# Editing a nanobody against a Segetibacter lipocalin-like protein

The target is a lipocalin-like domain-containing protein from Segetibacter.

Target sequence: MKKSFFCLLLITLVSGSIKAQLANSKWKGVLELGSPVNVSFEFGKDTLAVMNLDQSSVLETMIYKVTNSTFTLVKVSGQSDCETSTIGKYKYEIKENTLILTTIEDVCEDRGPVLNNLKLVKNT

Starting nanobody, numbered sequentially rather than by an antibody scheme: DVQLQESGGGLVQAGGSLRLSCAASGSTSGIYIVGWWRQAPGKEREFVARIILNLGIQLADSVKGRFTISIDSAENTLALQMNRLKPEDTAVYYCFAIADEQYWGQGTQVTVSS

Folding the sequences together gives this model.
Amino acid sequence: MKKSFFCLLLITLVSGSIKAQLANSKWKGVLELGSPVNVSFEFGKDTLAVMNLDQSSVLETMIYKVTNSTFTLVKVSGQSDCETSTIGKYKYEIKENTLILTTIEDVCEDRGPVLNNLKLVKNT
Amino acid sequence: DVQLQESGGGLVQAGGSLRLSCAASGSTSGIYIVGWWRQAPGKEREFVARIILNLGIQLADSVKGRFTISIDSAENTLALQMNRLKPEDTAVYYCFAIADEQYWGQGTQVTVSS
Repeated sequence: MKKSFFCLLLITLVSGSIKAQLANSKWKGVLELGSPVNVSFEFGKDTLAVMNLDQSSVLETMIYKVTNSTFTLVKVSGQSDCETSTIGKYKYEIKENTLILTTIEDVCEDRGPVLNNLKLVKNT
Repeated sequence: DVQLQESGGGLVQAGGSLRLSCAASGSTSGIYIVGWWRQAPGKEREFVARIILNLGIQLADSVKGRFTISIDSAENTLALQMNRLKPEDTAVYYCFAIADEQYWGQGTQVTVSS
């Protein structure tokens, strides 16, 4: 009885905290787009906007999803040549104020190589 | 796993209308994008229309004002209403969905005769 209750609590806490860490957060870093570009990754509830901080403009808007096994991106609009049907799959890791993305699978050359091993720092 | 099945294709004269339907079965609760792509003979597959849940509808420029995309939530089907059809709209039309993976139907032929 009591052991089953504790197991259920642990399962629910892990699921909720993963999504909550990204939603409504902002993360700064540098993308290599032919030259270094200062960016902000701005997570909404279901969207990710990549802001060009050097030009005060939007580079890309995407849908993000977090599952038990993957973090996925699908383009909504923006400057990349990614097809809007292409799913990019990434591993993400949050340690303190650092977000690290690692590409699992993304055939879009404007996205997969650019986001692989990308480190971002939370903007508070 | 998701299975998609299109219906409603056929032969129609230029200026006419067709309504395509797409039924989804399997593990459909994770779907967040549904839409239509088409492929004409000898051409690459091209985007037609999609619904992005919680964001809205996107249409290709070539079909704006002529095509309407909708979901019948009671029947769990995706529809494409195609009006003022042109010979250039002749293609195989594919239903498309995104969840954890991409899912494609087998396609339905639309032929617009002049």

All structures and binding effects described here are computational predictions, not experimental measurements.

## 1. Ile98 to Arg

The starting nanobody is the first template, and a template is replaced only when a design improves on it. Its Ile98, in CDR3, rests against target Val74, Ser85 and Ile87. The binder with Ile98 to Arg is predicted to underperform the template by a wide margin. It finds no reliable placement, probably because a long, charged side chain is costly to bury in a largely nonpolar patch.

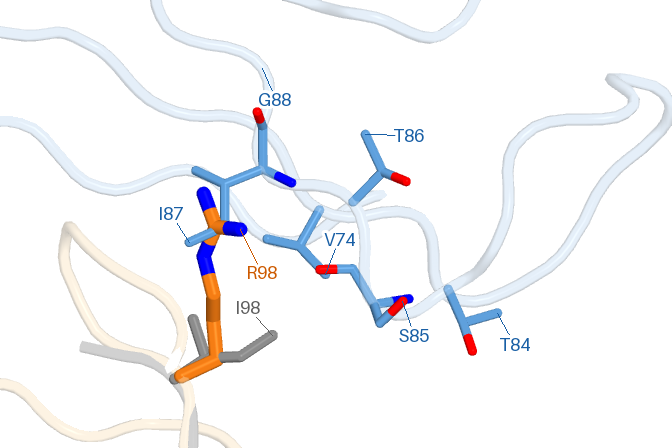
Ile98 to Arg laid onto the template's pose, with the old side chain gray, the new one orange, and target residues, including Val74, Ser85 and Ile87, blue. In every panel, a dashed line is a polar contact in that particular model; the text counts only contacts that most of the models share.

## 2. Ile33 to Val and Glu101 to Asp

Both edits shorten a side chain by one carbon. Ile33 of CDR1 touches target Ile63, and Glu101 of CDR3 forms a salt bridge with target Lys89. The computed result is weaker binding, with an uncertain pose. Lost reach at either position could be responsible.

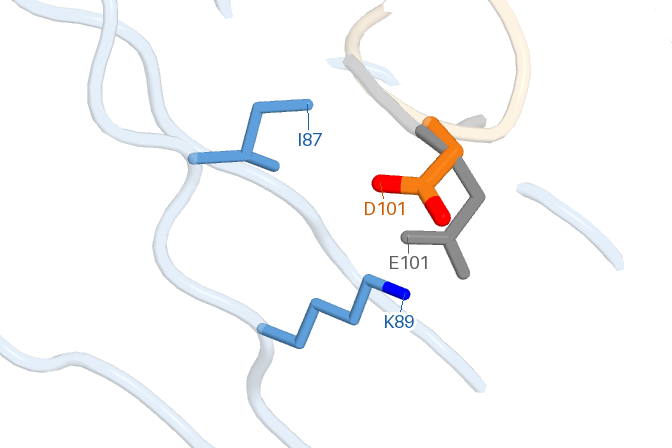
Glu101 to Asp beside target Ile87 and Lys89.

## 3. Tyr32 to Asp and Leu55 to Asp

Tyr32 of CDR1 lies against target Ile63 and Lys65, while Leu55 of CDR2 meets target Thr47. If both become Asp, the template is expected to remain by far the better binder. No dependable complex emerges. Small carboxylates, which favor water, are plausibly poor substitutes for these packing surfaces, even with a lysine nearby.

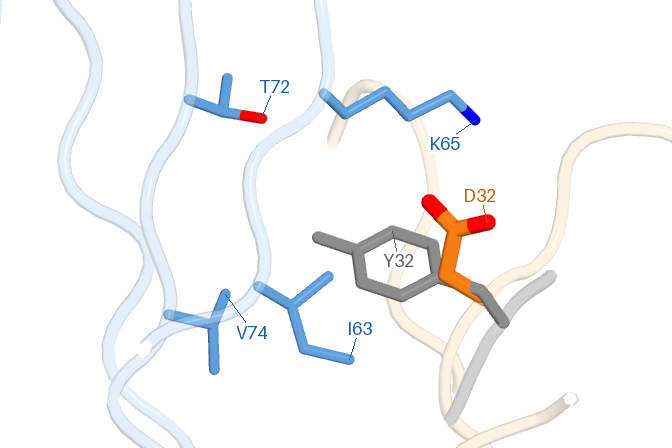
Tyr32 to Asp with target Ile63, Lys65, Thr72 and Val74.

## 4. Tyr32 to Arg and Asp100 to Glu

Arg replaces the ring that covers target Ile63 and Lys65, and Glu lengthens a CDR3 residue that only grazes target Ile87 and Lys89. This variant is predicted to bind much more weakly than the template, and its position on the target is unresolved. Losing the ring and bringing positive charge near target Lys65 seems the likelier cause, though the edits are not separated.

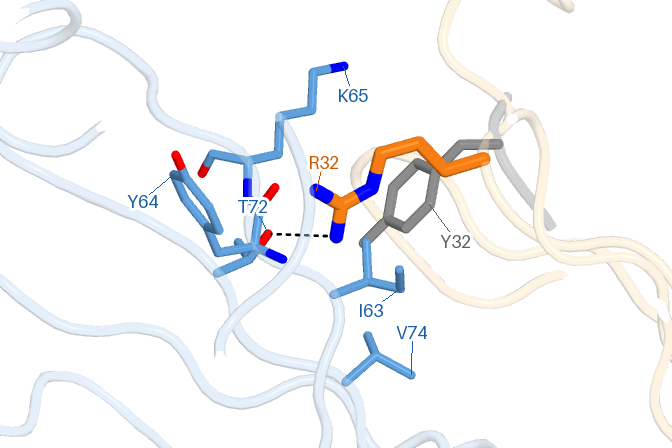
Tyr32 to Arg near target Ile63, Tyr64 and Lys65.

## 5. Leu55 to Tyr and Ala99 to Thr

Binder Leu55 contacts only target Thr47, and Ala99 of CDR3 has no lasting partner. With Tyr and Thr in their places, modelled recognition of the target is better, and both edits enter the template.

Tyr55 spans target Thr47, Ile63 and Val76, while Thr99 just brushes target Ile87. The backbone of binder Asp100 gains a hydrogen bond to target Lys89, although binder Ile52 and Phe96 lose contact with target Val76 and Ser85, respectively. The ring's broad coverage of the target's strands is a plausible source of the gain, but Thr99 may contribute.

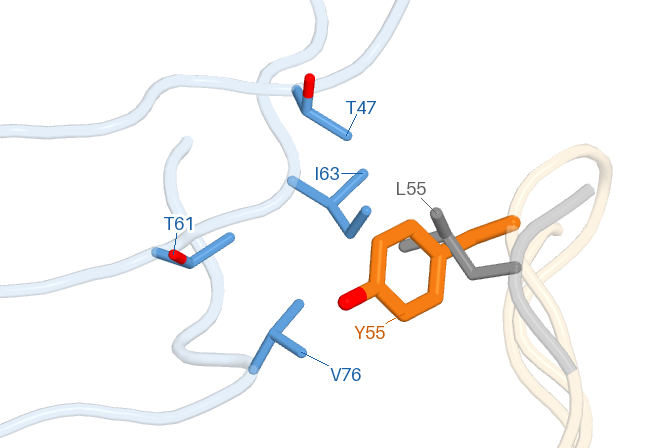
Leu55 to Tyr with target Thr47, Thr61, Ile63 and Val76.

## 6. Arg50 to Gln

Arg50 of CDR2 hydrogen-bonds to the target backbone at Lys75 and Thr84 and also leans on that threonine. The binder with Arg50 to Gln is predicted to fall far short of the template, and has no well-defined pose. Arginine can donate hydrogen bonds to separate carbonyls at once, a span that the shorter, neutral amide probably cannot cover.

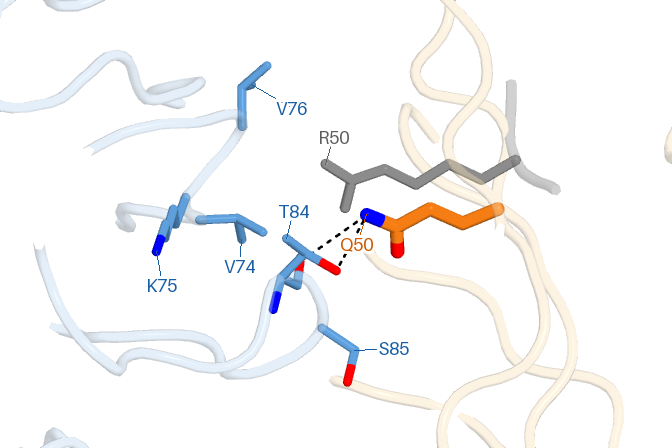
Arg50 to Gln near target Lys75, Val76 and Thr84.

## 7. Ile52 to Val and Glu101 to Gly

Ile52 of CDR2 presses on target Ile63, and binder Glu101 pairs with target Lys89. Computed binding for the two edits is much weaker, and the complex cannot be placed with confidence. Val trims a nonpolar surface, while Gly removes a charge and may loosen CDR3, so either could account for the loss.

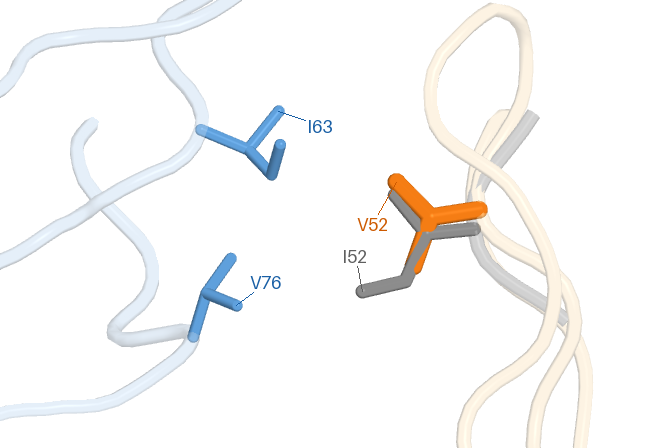
Ile52 to Val beside target Ile63 and Val76.

## 8. Tyr55 to His

Binder Tyr55 lies across target Thr47, Ile63 and Val76. If His takes its place, the template is expected to be much the stronger binder. His55 keeps the first two contacts but loses target Val76, which suggests that a smaller, more polar ring covers this patch poorly.

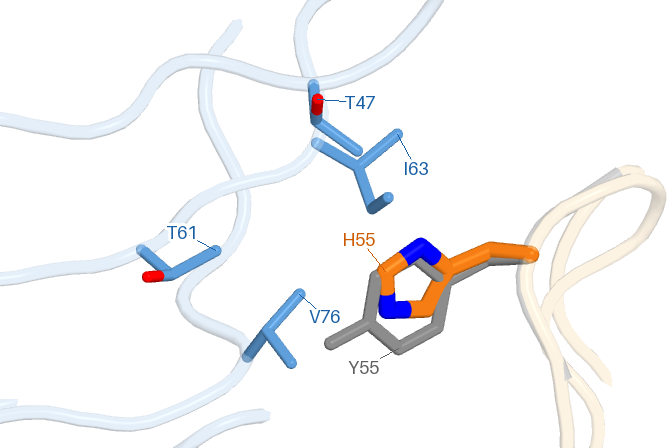
Tyr55 to His with target Thr47, Thr61, Ile63 and Val76.

## 9. Leu53 to Lys and Phe96 to His

Neither Leu53 of CDR2 nor Phe96 of CDR3 touches the target consistently in the template. The variant with both edits is predicted to bind more strongly, and it becomes the template.

Lys53 still has no regular partner, but His96 settles against target Ser85, and binder Arg45 gains a salt bridge to target Glu83. A polar ring may suit the serine-bearing loop better than Phe, and Lys may suit a position outside the interface better than Leu. Neither edit can be credited alone.

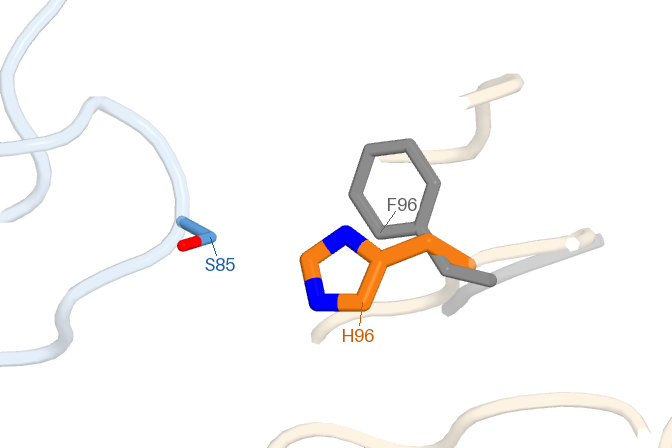
Phe96 to His beside target Ser85.

## 10. Tyr32 to Ala

This edit removes the binder ring that rests on target Ile63 and Lys65. Predicted recognition of the target is far poorer, with no settled binding mode. Because Ala adds no charge and nothing else is edited, the result points to the tyrosine side chain itself as a support of the interface.

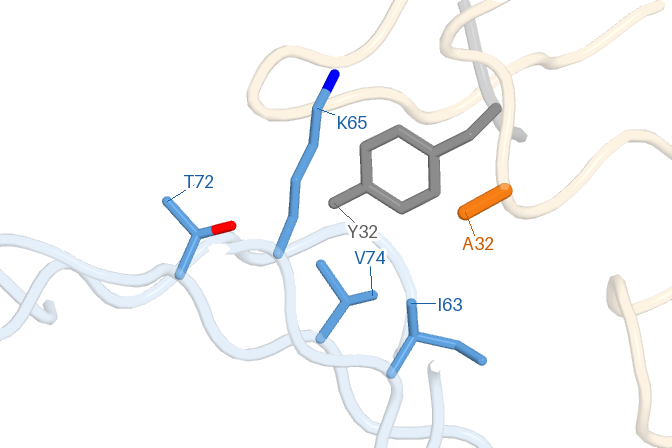
Tyr32 to Ala with target Ile63, Lys65, Thr72 and Val74.

## 11. Tyr55 to Phe and Ile98 to Phe

Binder Tyr55 covers target Thr47, Ile63 and Val76, and binder Ile98 sits among target Val74, Ser85 and Ile87. The binder with Phe at both positions is predicted to underperform the template severely. No trustworthy pose results. A rigid ring may not fit the space that Ile98 fills, and the missing hydroxyl at position 55 may add to the cost.

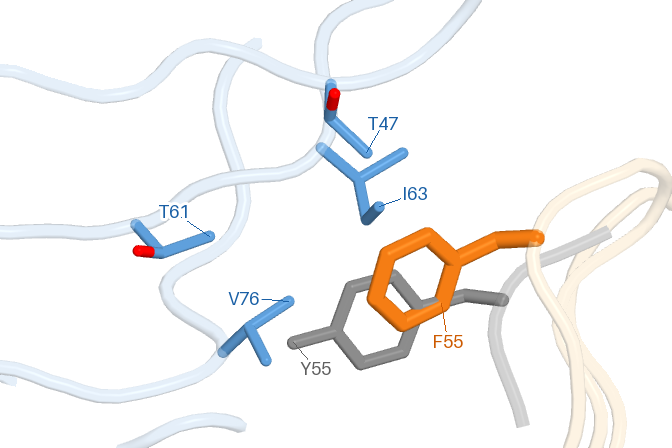
Tyr55 to Phe with target Thr47, Thr61, Ile63 and Val76.

## 12. Tyr55 to Phe

Here the only edit removes the hydroxyl from the binder ring over target Thr47, Ile63 and Val76. Computed binding is weaker. Phe55 touches the same residues, but the pose shifts, so the hydroxyl may help seat the ring in a way the contacts do not reveal. The loss is milder than in design 11, implying that Phe98 carries its own penalty there.

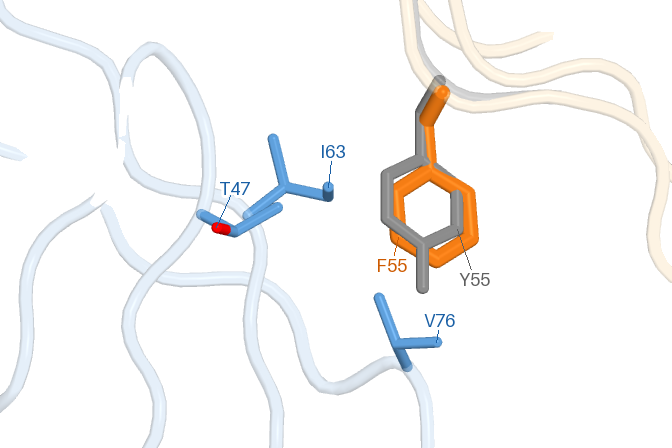
Tyr55 to Phe, with the old binder laid onto the new pose, beside target Thr47, Ile63 and Val76.

## 13. Tyr32 to Phe and His96 to Phe

Binder Tyr32 meets target Ile63 and Lys65, and binder His96 meets target Ser85. If both become Phe, the template is expected to stay far ahead as a binder. Phe32 retains only target Ile63 and Phe96 has no stable contact, although binder Gln102 gains packing against target Ile87. Both edits strip polar atoms from a ring, which may explain why the polar partners are the ones lost.

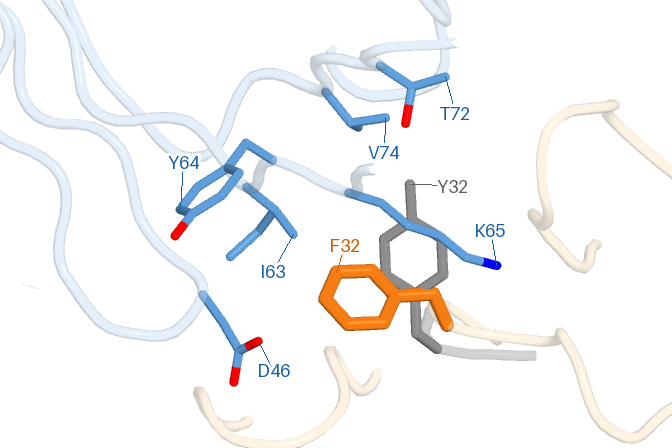
Tyr32 to Phe near target Asp46, Ile63 and Lys65.

## 14. Tyr32 to Leu and Arg50 to Lys

Leu replaces the binder ring on target Ile63 and Lys65, and Lys replaces the arginine that holds the target backbone at Lys75 and Thr84. This variant is predicted to bind far more weakly than the template, and its orientation is uncertain. Preserving hydrophobicity and charge is apparently not enough, though the missing ring and the missing guanidinium cannot be weighed separately.

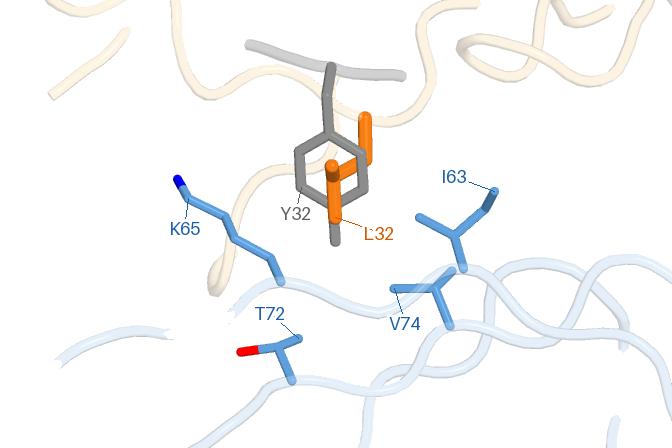
Tyr32 to Leu with target Ile63, Lys65, Thr72 and Val74.

## 15. Asn54 to Gly and Glu101 to Asp

In the template, Asn54 of CDR2 hydrogen-bonds to target Asp46, and Glu101 of CDR3 bridges to target Lys89. With both edits, modelled recognition is poorer. Gly54 only skims target Asp46, and Asp101 trades the salt bridge for a glancing contact with target Ile87. Both replacements seem too short to maintain the polar links.

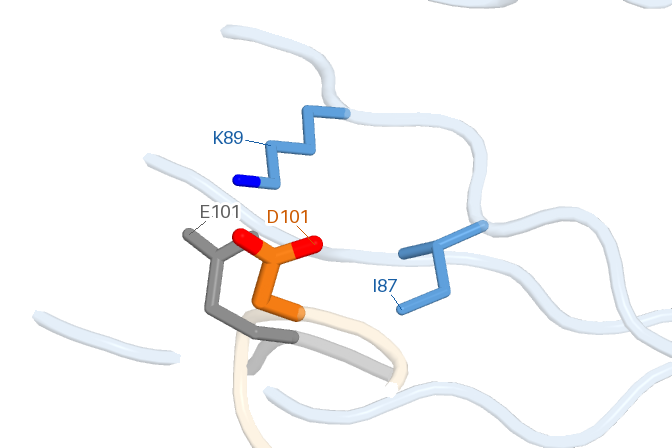
Glu101 to Asp beside target Ile87 and Lys89.

## 16. Ile33 to Trp

Binder Ile33 now rests against target Val74. The binder with Ile33 to Trp is predicted to trail the template by a large margin. It adopts no reliable pose, probably because the bulky indole keeps the two surfaces from closing together.

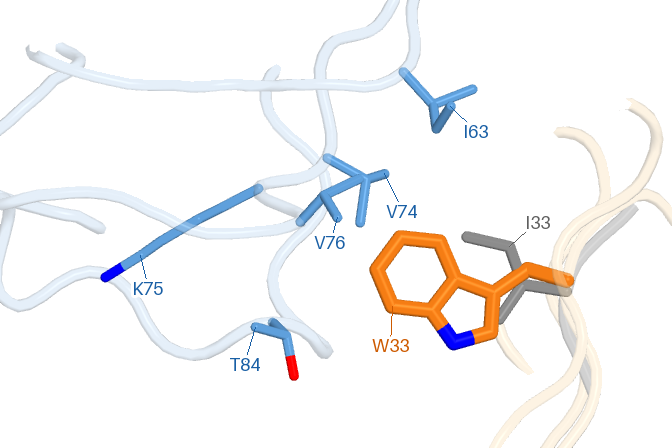
Ile33 to Trp near target Ile63, Val74 and Val76.

## 17. Gln102 to Asn

Gln102 of CDR3 hydrogen-bonds to the backbone of target Ser85. The computed result of shortening it to Asn is tighter binding, and the edit joins the template. Asn102 keeps the hydrogen bond and adds contact with target Ile87, while the salt bridge from binder Arg45 to target Glu83 disappears. The shorter amide may let CDR3 fit this target loop more snugly.

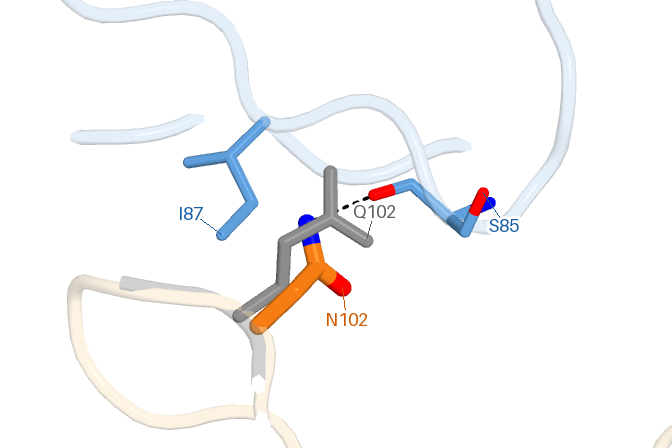
Gln102 to Asn beside target Ser85 and Ile87.

## 18. Asn54 to Gly and Asp100 to Leu

Binder Asn54 hydrogen-bonds to target Asp46, while binder Asp100 makes only marginal contact with target Ile87 and Lys89. If both edits are made, the template is expected to remain much the better binder. The backbone of Leu100 hydrogen-bonds to target Lys89, but Gly54 merely grazes target Asp46 and Thr47, and binder Tyr55 loses its hold on that threonine. Gly may unsettle CDR2, although removing the acid near target Lys89 could also matter.

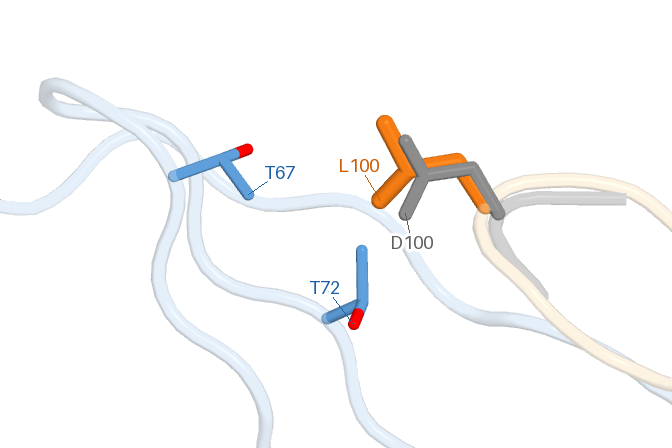
Asp100 to Leu with target Thr67 and Thr72.

## 19. Ile33 to Val and Tyr55 to Leu

Binder Ile33 contacts target Val74, and binder Tyr55 spans target Thr47, Ile63 and Val76. The variant with both smaller residues is predicted to bind more weakly than the template. Val33 only brushes target Ile63, and Leu55 keeps target Thr47 alone, so reduced nonpolar coverage at one or both sites is the likely cause.

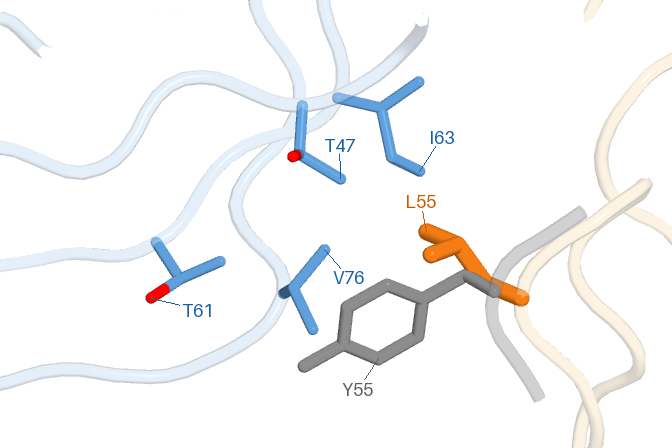
Tyr55 to Leu with target Thr47, Thr61, Ile63 and Val76.

## What the target wants from a binder

Design 17 is the best overall, carrying Leu53 to Lys, Leu55 to Tyr, Phe96 to His, Ala99 to Thr and Gln102 to Asn. It is predicted to bind far better than the starting nanobody, through a confidently modelled interface.

Final sequence: DVQLQESGGGLVQAGGSLRLSCAASGSTSGIYIVGWWRQAPGKEREFVARIIKNYGIQLADSVKGRFTISIDSAENTLALQMNRLKPEDTAVYYCHAITDENYWGQGTQVTVSS

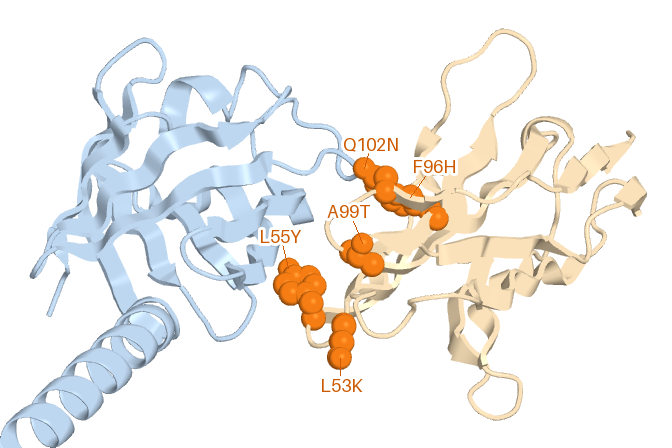
The final complex, with the target pale blue, the binder pale orange, and side chains that differ from the start as orange spheres.

The predictions favor closely fitted packing over target Ile63, Val74, Val76 and Ile87. The binder supplies it with tyrosines at 32 and 55 and isoleucines at 33, 52 and 98. Single edits support all of these choices except Ile52, which is edited only in a pair.

Around that core, they favor polar groups of suitable reach: binder Arg50 to the target backbone at Lys75 and Thr84, and binder Asn102 to the backbone of target Ser85. Paired edits give less direct support to binder Asn54, His96 and Glu101, although the Glu101 salt bridge is not among the final contacts. Framework Trp37 against target Ser85 and binder Gln58 at the backbone of target Val76 also take part, but are never varied.

The predictions disfavor burying charge at binder position 98, crowding 33 or 98 with large rings, and shortening Arg50. They also disfavor every replacement tried for the two tyrosines, including one as modest as Tyr55 to Phe.